# A minibinder against a Flavobacterium lipocalin-like protein

The target was a lipocalin-like domain-containing protein from Flavobacterium. Its site comprised an exposed β-strand, neighbouring strands and adjoining loops.

Target sequence: MKSFSKFGLVLWFSAILLTSCGGDDNPSTPASIVAKWTPTRTIISANGGNISSDYVGNEPGCDKDYIEFTATNAFNNVVFFKDASNVCTPSAAEPATYSKTDNSLVITGDVYGGTYEIIRLTNSELRIKSEETNAGVTTSTSRYFRKVVE

Starting 93-residue minibinder: GKIGRGNVEINLPEGTENVDILPELSKDGKSVTVYVSVNGKPLFPQTIPFPPSAKKKDKSVKIYLDDEKISLNKKLKRKGSSYKIRIEYEDDD

Folding the sequences together gives this model.
């Protein structure tokens, strides 16, 4: 018996690992926020108008910036920069945490600190929204992210 | 240097008149804030941070409104409901 049948088992494991990018074949599972998420767009809306901006903070030639929610409730905001030797270097982590209950998300610390509603959480997308009311005008800010594929 | 580009879109109710647009460079040069007002009433601004290597000074940042180059830190008066802003920045070597 040749090792060809053992290839079948290896292919099975490989197929599972290689098919995690979009188009999932597995039964529907609630998506987890525990991942790295690269920002793609921010939309601010008020009074029937909006202003939409692409995320443009990524250092050319480096990996994309990302936020991270860990299984231990840590929140990381990672920005890549080039050091004195022109080497892509992630920013130093600042202490931050998060808590999530259903679609309510609270980030404590960092510039992302605040209270958010999770509008969309899939295996590839995260959208969070915050609202602020000043002088009777409600402004909503929606932040869009795509999951980092590792 | 390398040129980075970012797009900003402003969408307002149809028939909007008296639009003020102010693209303001931050004092540290690390971001641009686009302020929009309609009939003197401000929409909340959007701040667009630049890559860490971008220049701090305003002469390394170019901004276009509907493909017309405009000045940073100067209020513009416009009519209309849709605007496309392109921000270009250059990283010094």
């Amino acid at each position: 018996m040749k090792s060809f049948s053992k290839f079948g088992l290896v292919l099975w494991f490989s197929a599972i690992l290689l098919t995690s990018c979009g188009g999932d074949d597995n039964p529907s599972t609630p998506a987890s926020i525990v991942a790295k998420w690269t920002p793609t767009r921010t939309i601010i809306s008020a009074n029937g108008g909006n202003i939409s901006s692409d995320y443009v903070g990524n250092e050319p030639g480096c990996d994309k910036d990302y936020i991270e929610f860990t299984a231990t409730n840590a929140f990381n905001n990672v920005v890549f920069f080039k050091d004195a030797s022109n080497v892509c270097t992630p920013s130093a982590a600042e202490p931050a945490t998060y808590s999530k209950t259903d679609n309510s998300l609270v980030i404590t610390g960092d510039v992302y600190g605040g209270t958010y509603e999770i509008i969309r959480l899939t295996n590839s997308e995260l959208r969070i929204k915050s609202e602020e009311t000043n002088a009777g005008v409600t402004t909503s800010t929606s932040r869009y992210f795509r999951k980092v594929v590792e | 240097g390398k040129i980075g580009r970012g797009n900003v879109e402003i969408n307002l109710p149809e028939g909007t008149e008296n639009v003020d647009i102010l693209p303001e460079l931050s004092k540290d040069g690390k971001s641009v804030t686009v302020y929009v007002s309609v009939n003197g009433k401000p929409l909340f601004p959007q701040t667009i941070p630049f890559p860490p290597s971008a220049k701090k000074k305003d002469k390394s940042v170019k901004i276009y409104l509907d493909d017309e180059k405009i000045s940073l830190n100067k209020k513009l008066k416009r009519k209309g409901s849709s605007y496309k802003i392109r921000i270009e920045y250059e990283d010094d070597d």

All structures and outcomes here came from computation, and none was measured experimentally. Each design was made from, and compared with, the best so far, called the baseline.

Initially, binder Asn7, Glu9 and Asn11 in strand 1 paired backbone to backbone with target Asp54, Ser52 and Asn50. Several binder side chains surrounded target Ile51, and a binder loop lay against the target loop from Val56 to Pro60.

## Strands 4 and 7 and the binder's loops

The first design put threonine in place of Asp91, a strand 7 residue with no stable target contact. It was predicted to be a far better binder. Thr91 rested against target Pro60, while binder Val8, Gln46 and Tyr89 gained contacts with target Ser53, Thr42 and Val56, respectively. Threonine's methyl group probably suited the nonpolar proline ring better than a charged carboxylate. This design became the baseline.

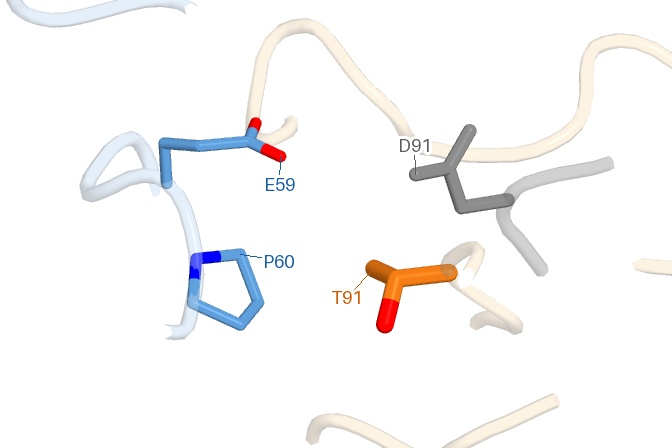
Threonine (orange) in place of binder Asp91 (gray), with target Glu59 and Pro60 (blue). In every panel, a dashed line is a polar contact in that particular model; a bond that most other predictions lack is treated as absent in the text.

Next came lysine in place of Gln46 and alanine in place of Pro51. Gln46 had hydrogen-bonded to target Ser53 and the Thr42 backbone while lying against target Ile44 and Ile51; Pro51 had nestled against target Val56, Gly57, Asn58 and Pro60. After these mutations, the binder was expected to bind far more loosely. Lys46 only grazed target Ile44, Ala51 held no lasting contact, and the binder shifted, taking its Pro52 off target Glu59 and Phe81. Either mutation could have been responsible, and neither was kept.

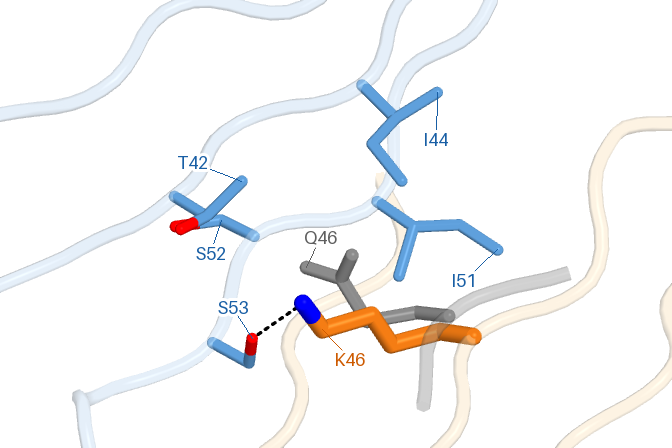
Lysine in place of binder Gln46, with target Thr42, Ile44, Ile51 and Ser53.

Asparagine went in place of Asp66, a loop residue without a regular target partner. Predicted binding was reduced, so Asp66 stayed. Asn66 had no partner either, but binder Asn7 lost a backbone hydrogen bond to target Asp54, and binder Val8 left target Ser53. The contacts did not explain this distant effect.

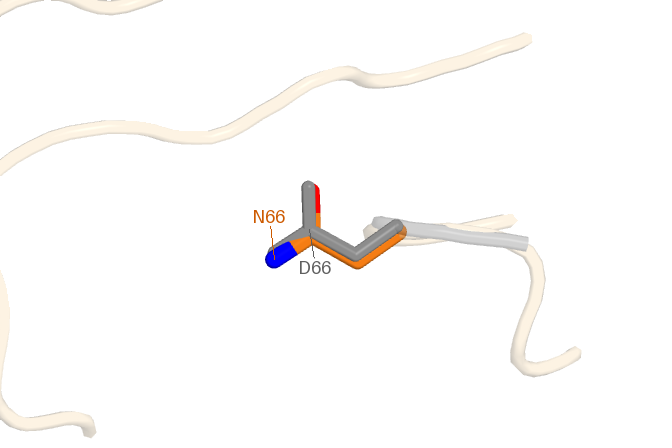
Asparagine in place of binder Asp66, with no target residue close enough to draw.

Another design combined glutamate in place of Gln46 with alanine in place of Thr91, residues that had touched the target's Ile44 and Ile51 patch and its Pro60, respectively. The computed binding outlook was negative, and the baseline stood. Glu46 retained the packing and the bond to target Ser53 but lost the bond to target Thr42, while Ala91 scarcely reached target Pro60. Glutamate lacks glutamine's hydrogen-bond donor and alanine offers less surface than threonine, so both may have contributed.

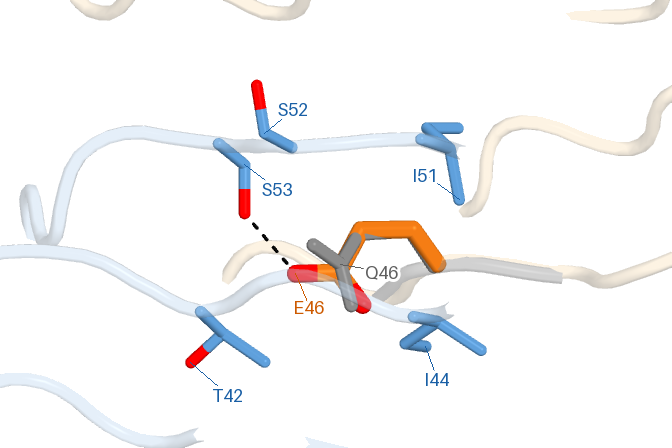
Glutamate in place of binder Gln46, with target Thr42, Ile44, Ile51 and Ser53.

## The paired strands and their flanks

Tyrosine was tried in place of Asn11, which had bonded to target Asn50 through both backbone and side chain. The prediction was a neutral change, and Asn11 remained. Tyr11 preserved the backbone pairing and leaned on target Asn50, perhaps compensating for the lost side-chain bond.

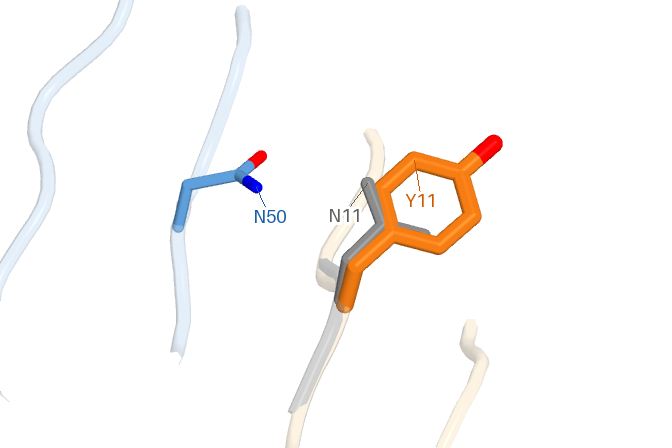
Tyrosine in place of binder Asn11, with target Asn50.

Proline in place of Glu9 came with methionine in place of Phe44. Glu9 had paired with target Ser52, and Phe44 had covered target Ile44, Ala46, Gly49, Asn50 and Ile51. After both mutations, modelled binding was far weaker, and they were dropped. The binder could not be placed reliably, leaving its contacts unknown. Proline lacks the backbone NH used in strand pairing, a plausible cause, although losing the aromatic ring may also have mattered.

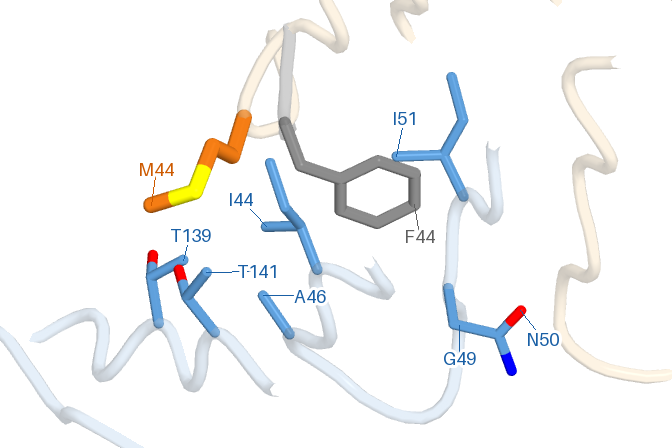
Methionine in place of binder Phe44, laid onto the earlier pose, with target residues including Ile44, Ala46 and Ile51.

Leucine went in place of Ile48, which had touched target Ser53. Predicted binding was essentially unchanged, and the baseline held. Leu48 reached target Val56 as well as Ser53, and the two similarly sized hydrophobic side chains seemed interchangeable here.

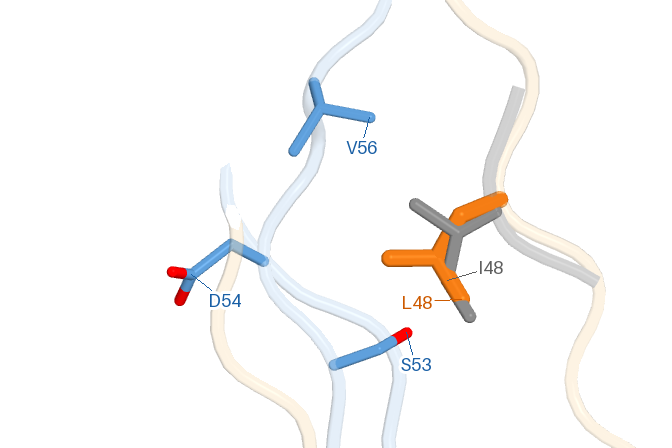
Leucine in place of binder Ile48, with target Ser53, Asp54 and Val56.

Leucine was also tried in place of Phe50, which had only brushed target Val56 and Gly57. The computed outlook was neutral, so Phe50 stayed. Leu50 brushed the same residues, suggesting that the ring added little to the interface.

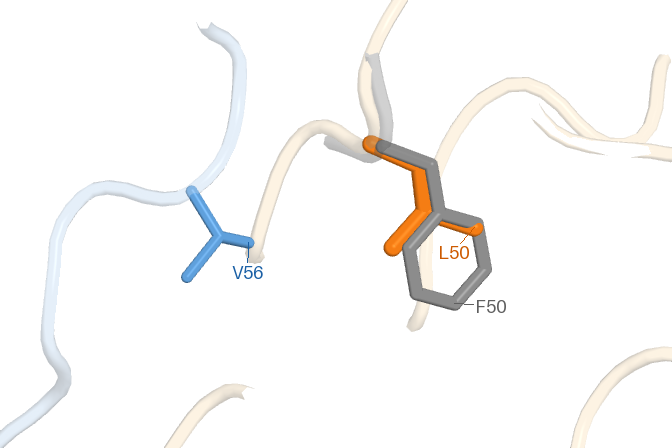
Leucine in place of binder Phe50, with target Val56.

Then came leucine in place of Glu9, the backbone partner of target Ser52. It was predicted to be about as good a binder and was not adopted. Leu9 maintained the pairing, which apparently did not require glutamate's side chain. Around target Ile51, binder Val36 gained contact as binder Val8 and Val34 lost it.

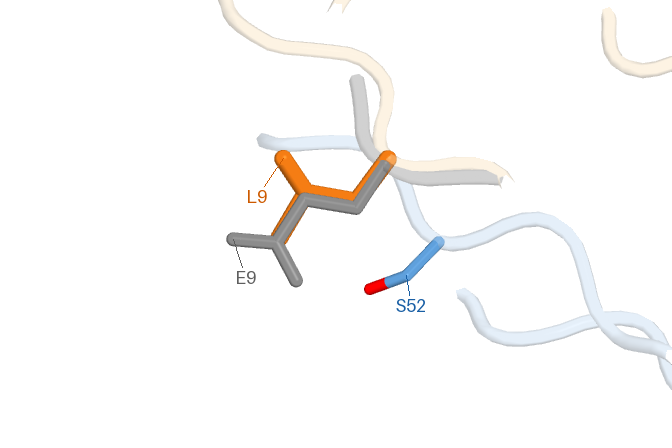
Leucine in place of binder Glu9, with target Ser52.

## Facing the target's Val56 to Pro60 loop

One design carried tryptophan in place of Phe50 and asparagine in place of Pro51. Phe50 had skimmed this target loop, whereas Pro51 had fitted closely against it. After the pair, the binder was expected to hold far more loosely, and neither was retained. Trp50 met target Val56, but Asn51 found no stable contact, and the binder shifted, with its Val8 and Val34 leaving target Ile51. Losing proline's packing was a likely cause, though tryptophan's bulk could not be excluded.

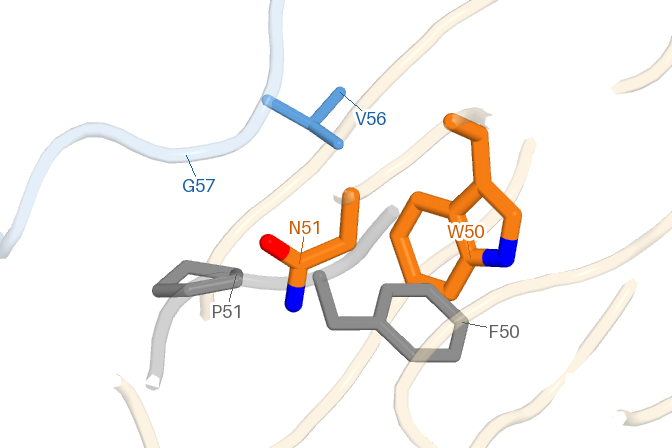
Asparagine in place of binder Pro51 and tryptophan in place of Phe50, with target Val56 and Gly57 and the old binder laid onto the new pose.

Aspartate went in place of Ser53, whose backbone and side chain had hydrogen-bonded to target Glu59. Predicted binding was greatly reduced, so the serine stayed. Asp53 lost those bonds and only grazed target Lys82, while binder Pro51 slipped off target Val56. Repulsion between the new carboxylate and target Glu59 probably displaced the loop.

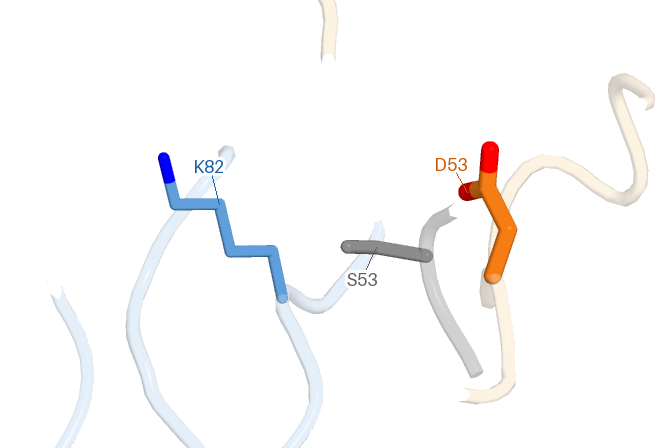
Aspartate in place of binder Ser53, with target Lys82 and the old binder laid onto the new pose.

Lysine was tried in place of Pro49, which had lightly touched target Val56 and Gly57. The computed outlook was positive, making this the baseline. Lys49 touched the same residues just as lightly, so contacts did not explain the gain. Removing a proline may have favored a more regular strand 4.

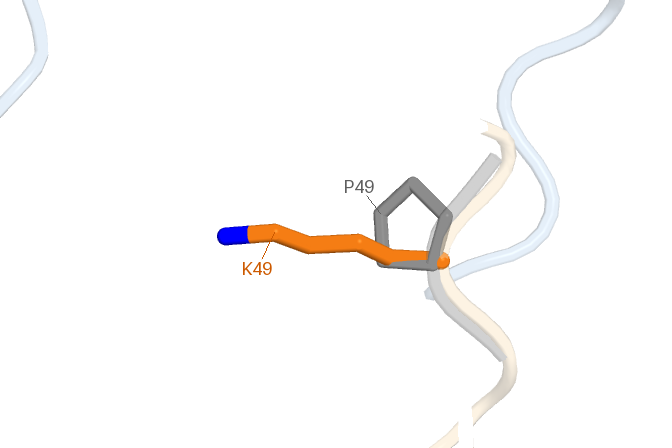
Lysine in place of binder Pro49, with no target residue close enough to draw.

## Around target Ile51 and Pro60

Phenylalanine went in place of Val34, a strand 3 residue resting on target Ile51. The change was predicted to be neutral and was not kept. Phe34 met the same isoleucine, and its extra bulk apparently added nothing.

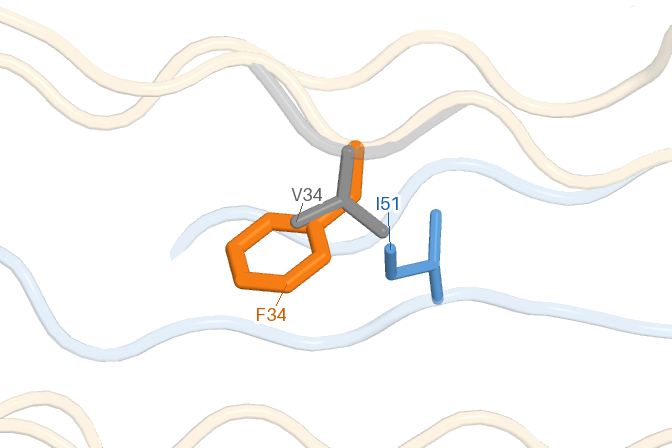
Phenylalanine in place of binder Val34, with target Ile51.

Phenylalanine in place of Leu12 accompanied leucine in place of Pro51. Leu12 had skimmed target Gly49, and Pro51 had sat against the target loop ending at Pro60. After these mutations, modelled binding was far looser, and the baseline stood. No dependable arrangement of the complex emerged. Leucine may have lacked proline's loop-shaping rigidity, but Phe12 could also have disturbed the binder.

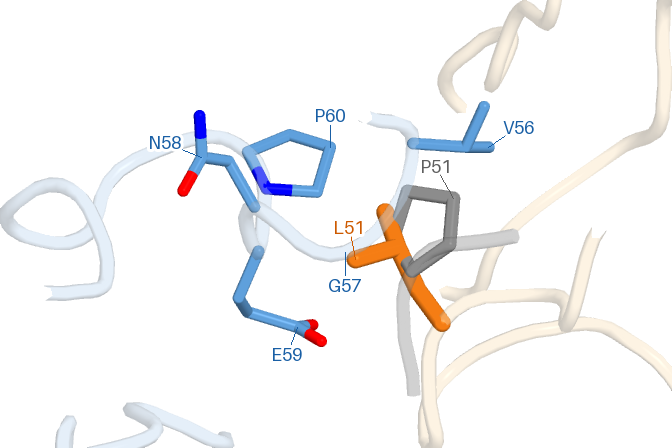
Leucine in place of binder Pro51, with target Val56 through Pro60.

Glutamine in place of Glu9, the partner of target Ser52, was combined with lysine in place of Pro51, which had contacted target Val56, Gly57, Asn58 and Pro60. Predicted binding fell sharply, and both were discarded. Gln9 kept its pairing. Lys51 bonded to the backbones of target Gly57 and Phe80 and formed a salt bridge with target Asp65, yet binder Val8 and Val34 left target Ile51. Since position 9 had tolerated leucine, Lys51 was the likelier cause, its polar contacts perhaps a poor exchange for proline's fit.

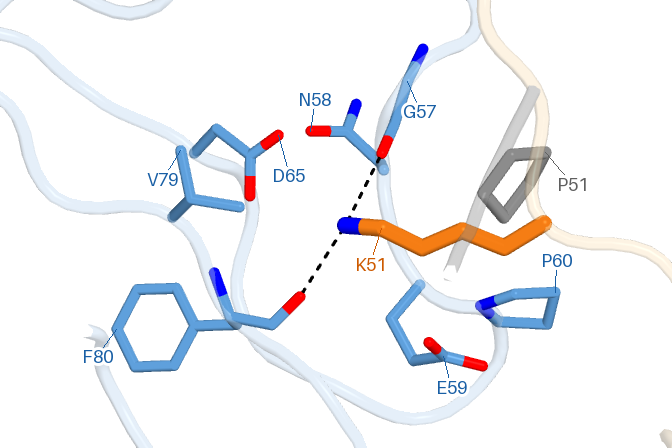
Lysine in place of binder Pro51, with target residues including Gly57, Glu59, Asp65 and Phe80.

Serine in place of Pro45 came with asparagine in place of Asp93. Pro45 had grazed target Ile44, and Asp93 had no lasting contact. The computed outlook was positive, and both were carried forward. Ser45 brushed target Ile44 and Ile51, and Asn93 brushed target Pro60 and Lys82. Binder Leu43 gained contact with target Ala46, though some packing against target Ile44 and Ser53 disappeared. Removing a strand proline or a negative charge might have helped, but neither was tested alone.

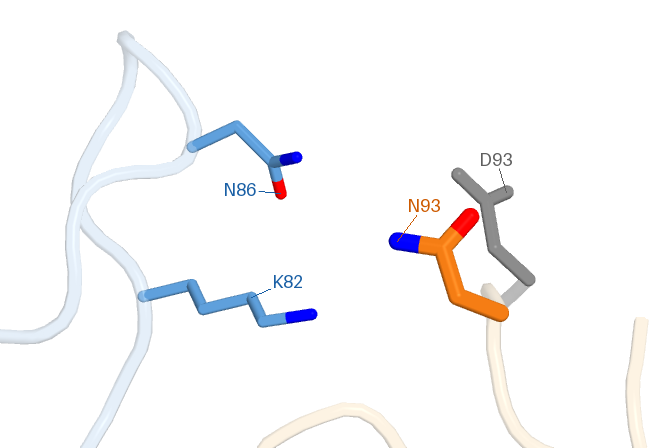
Asparagine in place of binder Asp93, with target Lys82 and Asn86.

## The whole interface

That design was the best overall, carrying Ser45, Lys49, Thr91 and Asn93. It was predicted to bind far better than the start, with a confidently modelled interface.

Final sequence: GKIGRGNVEINLPEGTENVDILPELSKDGKSVTVYVSVNGKPLFSQTIKFPPSAKKKDKSVKIYLDDEKISLNKKLKRKGSSYKIRIEYETDN

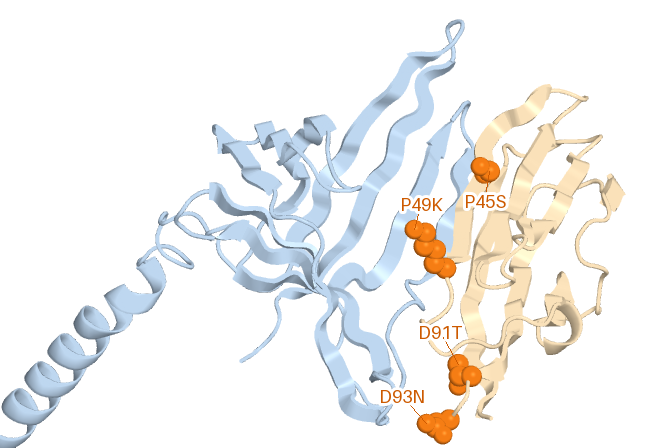
The final complex, with the target pale blue, the binder pale orange and side chains differing from the start as orange spheres.

The predictions favored a binder that paired its backbone at positions 7, 9 and 11 with the target strand and enclosed target Ile51 with hydrophobic side chains at 8, 10, 34 and 44, alongside a neutral glutamine at 46. At the target loop, they favored compact proline at binder position 51, a hydrogen-bonding serine at 53 for target Glu59, and threonine at 91 against target Pro60. Binder Pro52 and Tyr89 supplied further packing. The evidence for binder Phe44, Gln46 and Pro51 came only from contacts and paired mutations.

Hydrophobic swaps made singly at binder positions 9, 11, 34, 48 and 50 offered no predicted advantage, whereas designs replacing the prolines of strand 4 fared better. The predictions argued for keeping binder Asp66 and avoiding aspartate at 53 or 91 and, less certainly, for avoiding a charge at 46, proline in the paired strand and replacement of Pro51.